# A nanobody at the surface of NifB

The starting design is a nanobody set against NifB, a bacterial protein of FeMo cofactor biosynthesis. All structures and binding outcomes here are computed, not measured.

Target, possibly a single domain: MKVAFATQDLRRVDAHFGWAKNIAIYDVAPSGHVFLKAVEFEGDLKEDGDDDKLAPKIEAIKDCAILYVAAIGGAGAARVVANNIHPIKVNKPENILALLEKLERVLKGTPPPWLRKALAKDQRRTFEFDE

Starting nanobody: QVQLQESGGGLVQAGGSLRLSCAASGTIDSRSDMGWYRQAPGKEREFVAAIDSGGSPDYADSVKGRFTISRDNAKNTVYLQMNSLKPEDTAVYYCAVDRPRSMDIDELAYWGQGTQVTVSS

Co-folded model of the target and the binder:
């Protein structure tokens, strides 16, 4: 499944969704993860809540199952959820690799019905190690 | 805030039937999927069945044709009809209800306390 991370530095989830400079996207399975791409956005910090500024970010993540953020506003969260994307908030800046490792453990265990459906629908490619 | 109470477990002979129920107290999100999971001794918890808010079911291969999941949205209750039970179906059965509004990776669903199902040969 595809997982998105709102990030300023491509290393940590440290960004509000609306103002993130970057969204990093990974392909994640119980067996591991693969970096897919980073999408760059202009960091426009407007207080007036122009919804059109979220549209490029929503388009970039439209095929993702999960979005990790440091923060997200109510309108942004509603649009993310309306696209069948589950927002996850971190309480402090967290390394993307650490979050990936935790998500892999959740997927190996007993993921809840929605997450199990998201994994099965995406028909995740098995991540194979070169040995 | 939401509490799940499973019932209907017990001891049954192989080939027998049981019906599990799980009632949710409080308000659940209209988008929540509901499901049943099980854990046998010494094994990891595994998926059994799930049903979406529209009533579309999904089953683990090991239970297809023998188990039927259903839900009553007016009662916030999910059911598992278990027929043609086998000793390998012996486990603690847990219900789960999705939390679509949770943003915490550790709280994506409510989980019940579990009900024991024992199938003797």
């Amino acid at each position: 499944m595809k997982v998105a991370f709102a990030t300023q530095d491509l290393r940590r989830v440290d960004a509000h969704f609306g103002w993130a400079k970057n969204i990093a996207i990974y392909d994640v399975a119980p067996s591991g993860h693969v970096f897919l791409k980073a999408v760059e956005f202009e960091g426009d910090l407007k207080e007036d809540g122009d919804d059109d500024k979220l549209a490029p970010k929503i388009e970039a993540i439209k095929d993702c199952a999960i979005l990790y953020v440091a923060a997200i506003g109510g309108a942004g969260a509603a649009r993310v959820v309306a696209n069948n994307i589950h927002p996850i908030k971190v309480n402090k800046p967290e390394n993307i690799l650490a979050l990936l490792e935790k998500l892999e453990r959740v997927l190996k265990g007993t993921p809840p019905p929605w997450l199990r459906k998201a994994l099965a629908k995406d028909q995740r490619r098995t991540f194979e190690f070169d040995e | 805030q939401v509490q799940l109470q499973e019932s209907g477990g017990g001891l049954v002979q192989a080939g027998g039937s049981l019906r599990l129920s799980c009632a949710a107290s409080g308000t659940i999100d209209s988008r929540s999927d509901m499901g049943w999971y099980r854990q046998a001794p010494g094994k990891e918890r595994e998926f059994v069945a799930a049903i979406d808010s529209g009533g579309s079911p999904d089953y683990a291969d090991s239970v297809k044709g023998r188990f039927t999941i259903s839900r009553d949205n007016a009662k916030n209750t999910v059911y598992l009809q278990m027929n043609s039970l086998k000793p390998e179906d012996t486990a603690v059965y847990y219900c789960a209800v999705d939390r679509p509004r949770s943003m915490d990776i550790d709280e994506l669903a409510y989980w019940g306390q579990g009900t024991q199902v024992t199938v003797s040969s």

Numbering runs sequentially along each chain, not by an antibody scheme. The binder's CDR3 lies along the target's H86–K89 strand and reaches helical K102, P113 and W114. Framework residues Y37 and R45 meet the target's loop around T110. Binder D33 and D52 form salt bridges with target K117, as binder D58 does with R116.

## CDR3 along the strand and helices

What does L108Y do in CDR3? It brings a large predicted loss. The leucine rests against target H86 and P112, whereas the tyrosine candidate cannot be placed reliably. The larger, rigid ring probably does not fit there.

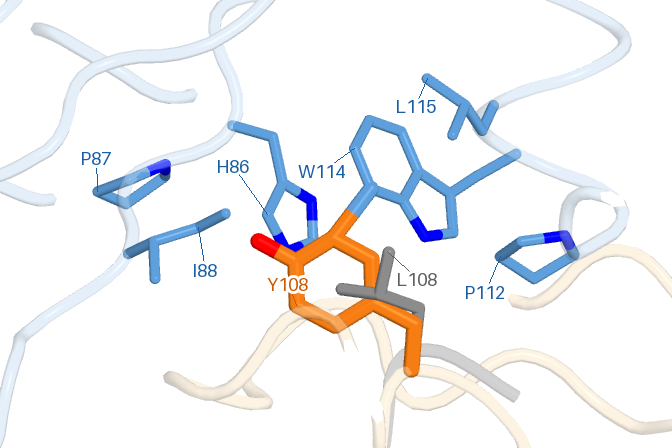
L108Y near target H86, P112 and W114, with the old side chain gray, the new one orange and the target blue. The close-ups each come from a single predicted structure, whose polar contacts are dashed; the text counts only contacts that most of the models share.

How does M103L, also in CDR3, compare? It scores below the running best. Methionine touches target I72, P87, I88 and K89. Leucine keeps the backbone hydrogen bond to K89 but loses I72 and I88, suggesting that a long, flexible chain suits this patch, even though binder A96 now meets target P113.

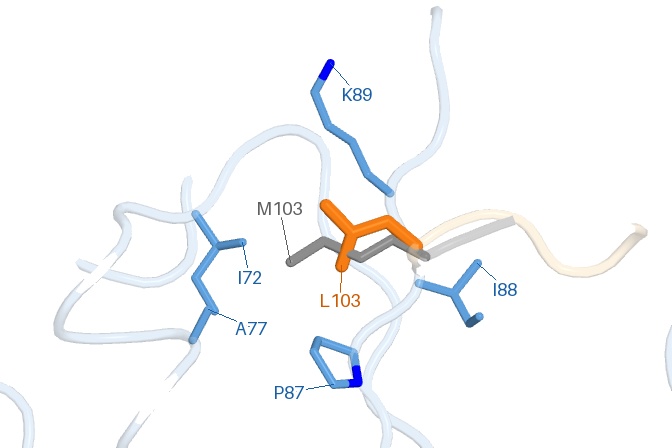
M103L beside target I72, P87, I88 and K89.

What follows from D98S in CDR3? The modelled interaction gets much weaker. Aspartate lies against target P113 and W114 and hydrogen-bonds to the W114 backbone, while serine only grazes W114. The carboxylate probably serves as an anchor near the start of this helix.

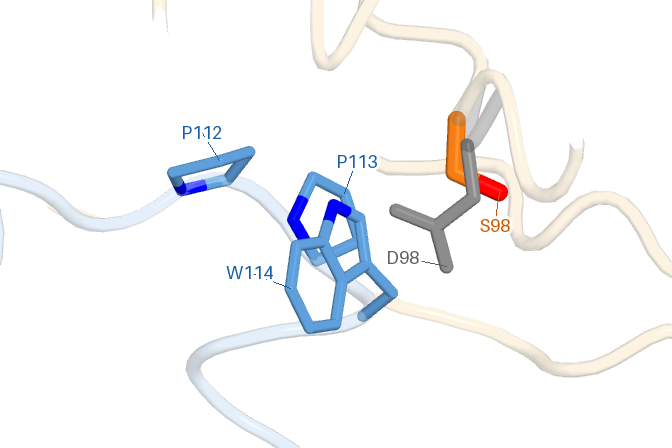
D98S beside target P112, P113 and W114.

And the CDR3 pair D104W and L108D? It underperforms badly in silico. D104 only brushes target I88, and L108 covers H86 and P112; after the mutations, no dependable binding mode emerges. Either the added bulk or a charge in a nonpolar spot could be responsible.

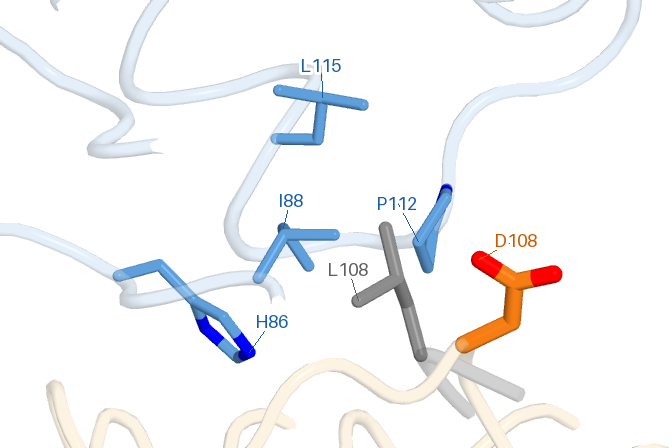
L108D, overlaid on the earlier design's pose, near target H86, I88 and P112.

How do P100T and M103D fare together in CDR3? They are predicted to be harmful. Proline skims target H86, while threonine settles against V81. Aspartate gives up methionine's packing and only grazes I88 and K89. New backbone hydrogen bonds form elsewhere, to target H86 and T110. Lost packing is a plausible cause, but the mutations cannot be judged separately.

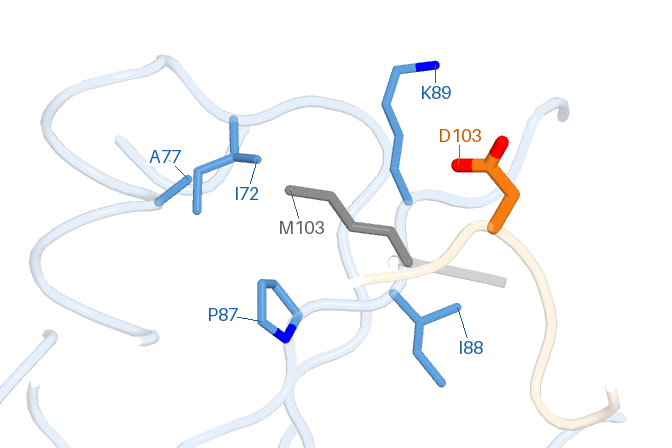
M103D beside target I72, P87, I88 and K89.

What about A109R, at the end of CDR3? This candidate scores far below the running best. Alanine hardly reaches target P112; arginine presses against it and hydrogen-bonds to the T110 backbone. However, binder D98 lets go of W114 and Y37 of P113, so the longer chain seems to displace more valuable contacts.

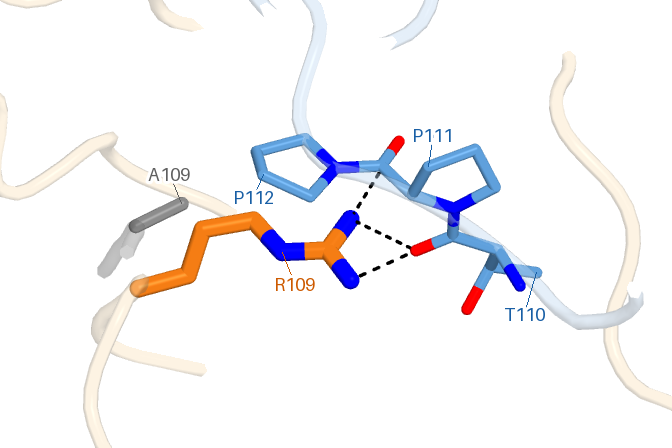
A109R beside target T110, P111 and P112.

What happens with D104F on its own? The predicted loss is large. Aspartate brushes target I88, and phenylalanine does no more than brush I88, K89 and N91. Meanwhile binder I105 leaves I88, and D106 loses its salt bridge to target K102. The ring apparently disturbs its neighbours without finding a pocket.

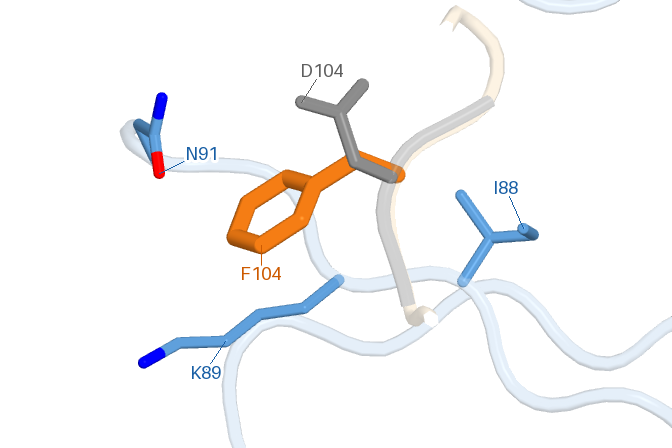
D104F near target I88, K89 and N91.

## Around the target's prolines

How does D33W behave in CDR1? It is predicted to be harmless, with no clear benefit. A salt bridge to target K117 gives way to packing against P112 and P113. Binder A50 also gains P113, but Y37 and D98 lose it, and the D98 hydrogen bond goes. These changes may roughly cancel.

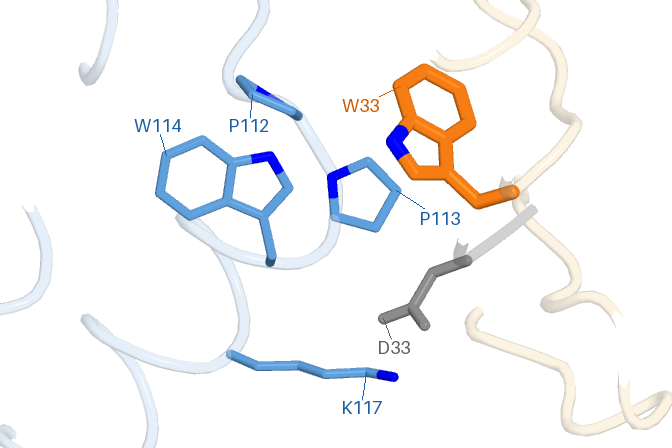
D33W near target P112, P113 and K117.

Back in CDR3, what does A109V do? The modelled interaction gets weaker. Valine makes fuller contact with target P112 than alanine does, but binder L108 loses that proline. As with arginine, growth here seems to come at another residue's expense.

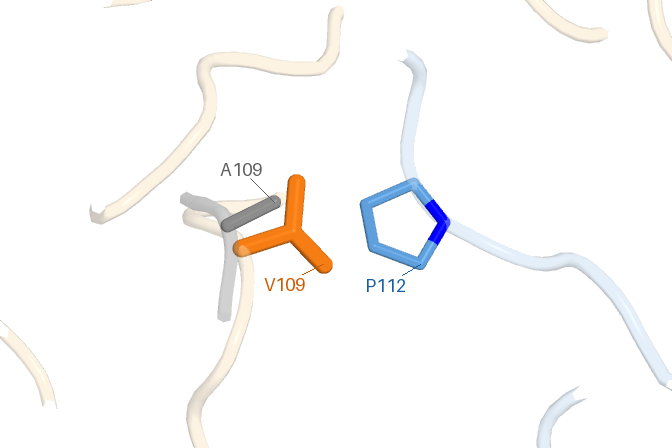
A109V beside target P112.

## CDR3 between the strand and W114

What comes of combining D98M and M103V? The pair is predicted to be very harmful. The model finds no convincing placement, so new contacts cannot be read. Methionine cannot be expected to reproduce the D98 hydrogen bond to target W114, and valine is probably too short to span I72 to K89. Either could matter.

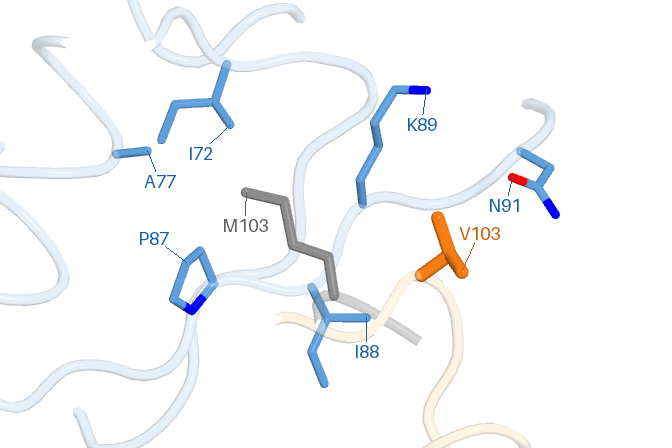
M103V near target I72, P87, I88 and K89.

Where does M103F stand? It falls far below the running best in silico. Phenylalanine retains target P87 and K89 but loses I72, I88 and the backbone hydrogen bond, and binder D58 parts from target R116. Hydrophobicity alone seems insufficient without methionine's shape.

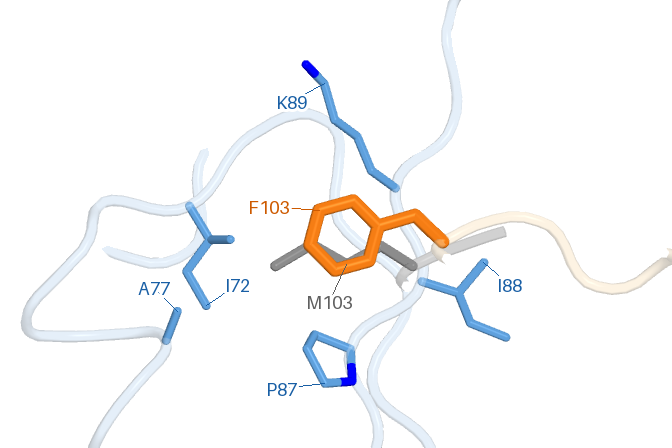
M103F beside target I72, P87, I88 and K89.

What is the effect of P100L? It gives a predicted gain and becomes the running best. Proline only skims target H86, whereas leucine lies against W114, and binder A96 picks up P113. Covering the tryptophan's ring with a nonpolar chain plausibly explains the gain; the earlier threonine meets V81 instead.

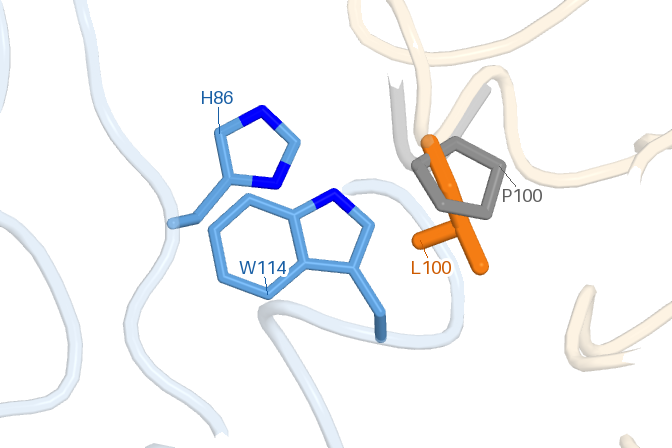
P100L near target H86 and W114.

## The CDRs across the site

With L100 in place, what do D33G in CDR1 and D52L in CDR2 do? Together they outperform the running best in silico, and both carry forward. Glycine drops the salt bridge to target K117 and just grazes P113. D52, by now only in slight contact with K117, becomes a leucine nestled against P113 and K117.

Binder A50 gains P113 while Y37 and A96 lose it, and I105 leaves target I88. Nonpolar cover of the proline and the lysine's hydrocarbon stem may outweigh the salt bridge, though neither mutation can take the credit alone.

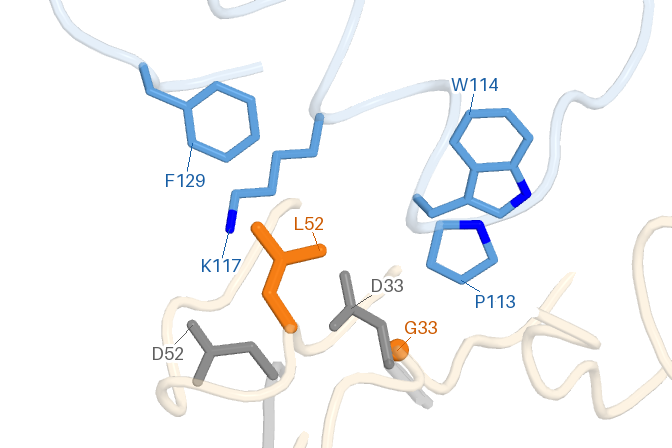
D52L and D33G near target P113, W114 and K117.

On this background, how do M103F and I105L fare in CDR3? The result is a large predicted loss. Isoleucine touches target K102, and leucine extends that to I88, L103 and V106. Phenylalanine keeps the K89 backbone bond this time but again misses I72 and I88, while binder L108 leaves H86. Given its showing alone, M103F is the likelier cause; the effect of I105L remains unknown.

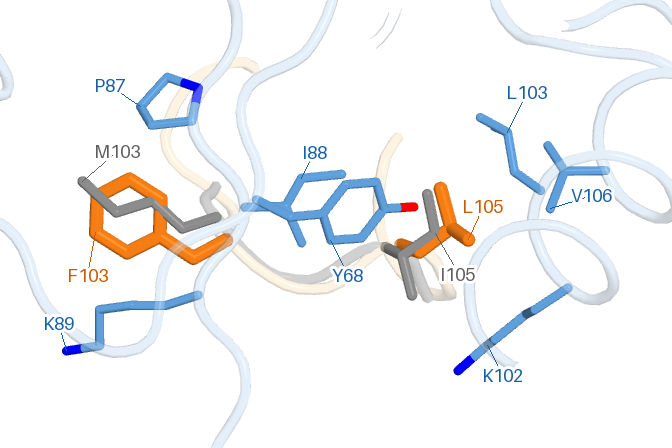
M103F and I105L near target P87, I88, K89, K102 and V106.

And D98A with R99G, also in CDR3? The candidate scores far below the running best. D98 holds target P113 and W114, and R99 brushes H86, but the mutated binder has no trustworthy position. Losing the aspartate fits the D98S result, although glycine may also loosen the loop.

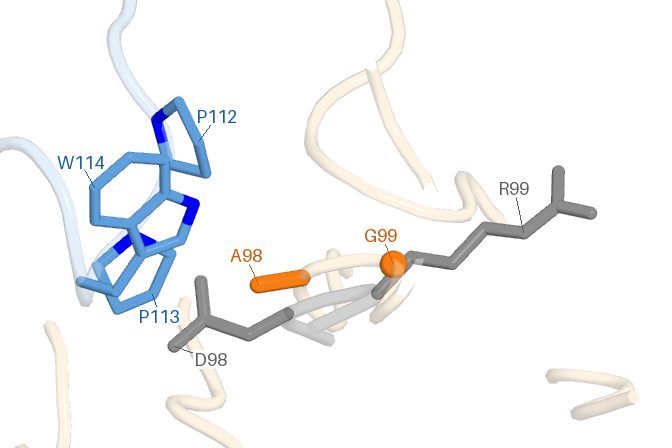
D98A and R99G, overlaid on the earlier design's pose, near target P112, P113 and W114.

## The whole interface

The best design overall carries D33G, D52L and P100L. It scores far above the start, and its interface is predicted with confidence.

Final nanobody: QVQLQESGGGLVQAGGSLRLSCAASGTIDSRSGMGWYRQAPGKEREFVAAILSGGSPDYADSVKGRFTISRDNAKNTVYLQMNSLKPEDTAVYYCAVDRLRSMDIDELAYWGQGTQVTVSS

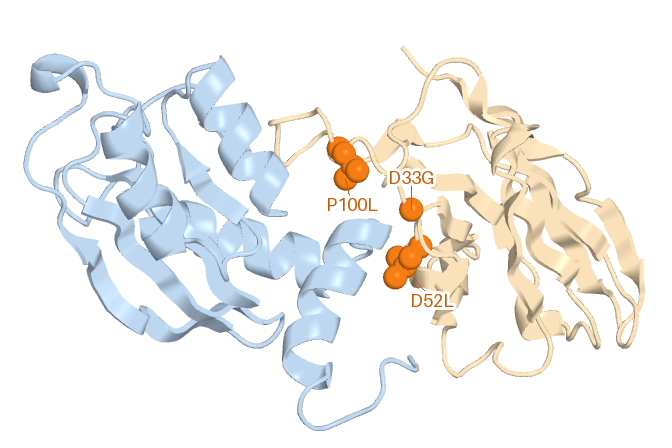
The final complex, with the target pale blue, the binder pale orange and side chains that differ from the start as orange spheres.

The predictions favor a CDR3 anchored by an aspartate at 98, bonded to the target's W114 backbone, and a flexible methionine at 103, spread over I72 and P87–K89. They favor leucine at 108 against target H86, leucine at 100 against W114, and leucine at 52 against P113 and K117, the last tested only with glycine at 33. Salt bridges to K117 appear dispensable. Binder Y37, R45, F47, D58 and D106 keep their hold on the target's T110 loop, R116 and K102, but are never varied.

The predictions disfavor replacing D98 or M103, putting aromatic rings at 104 or 108, and enlarging A109. An added contact seems to help only when it spares the anchors already in place.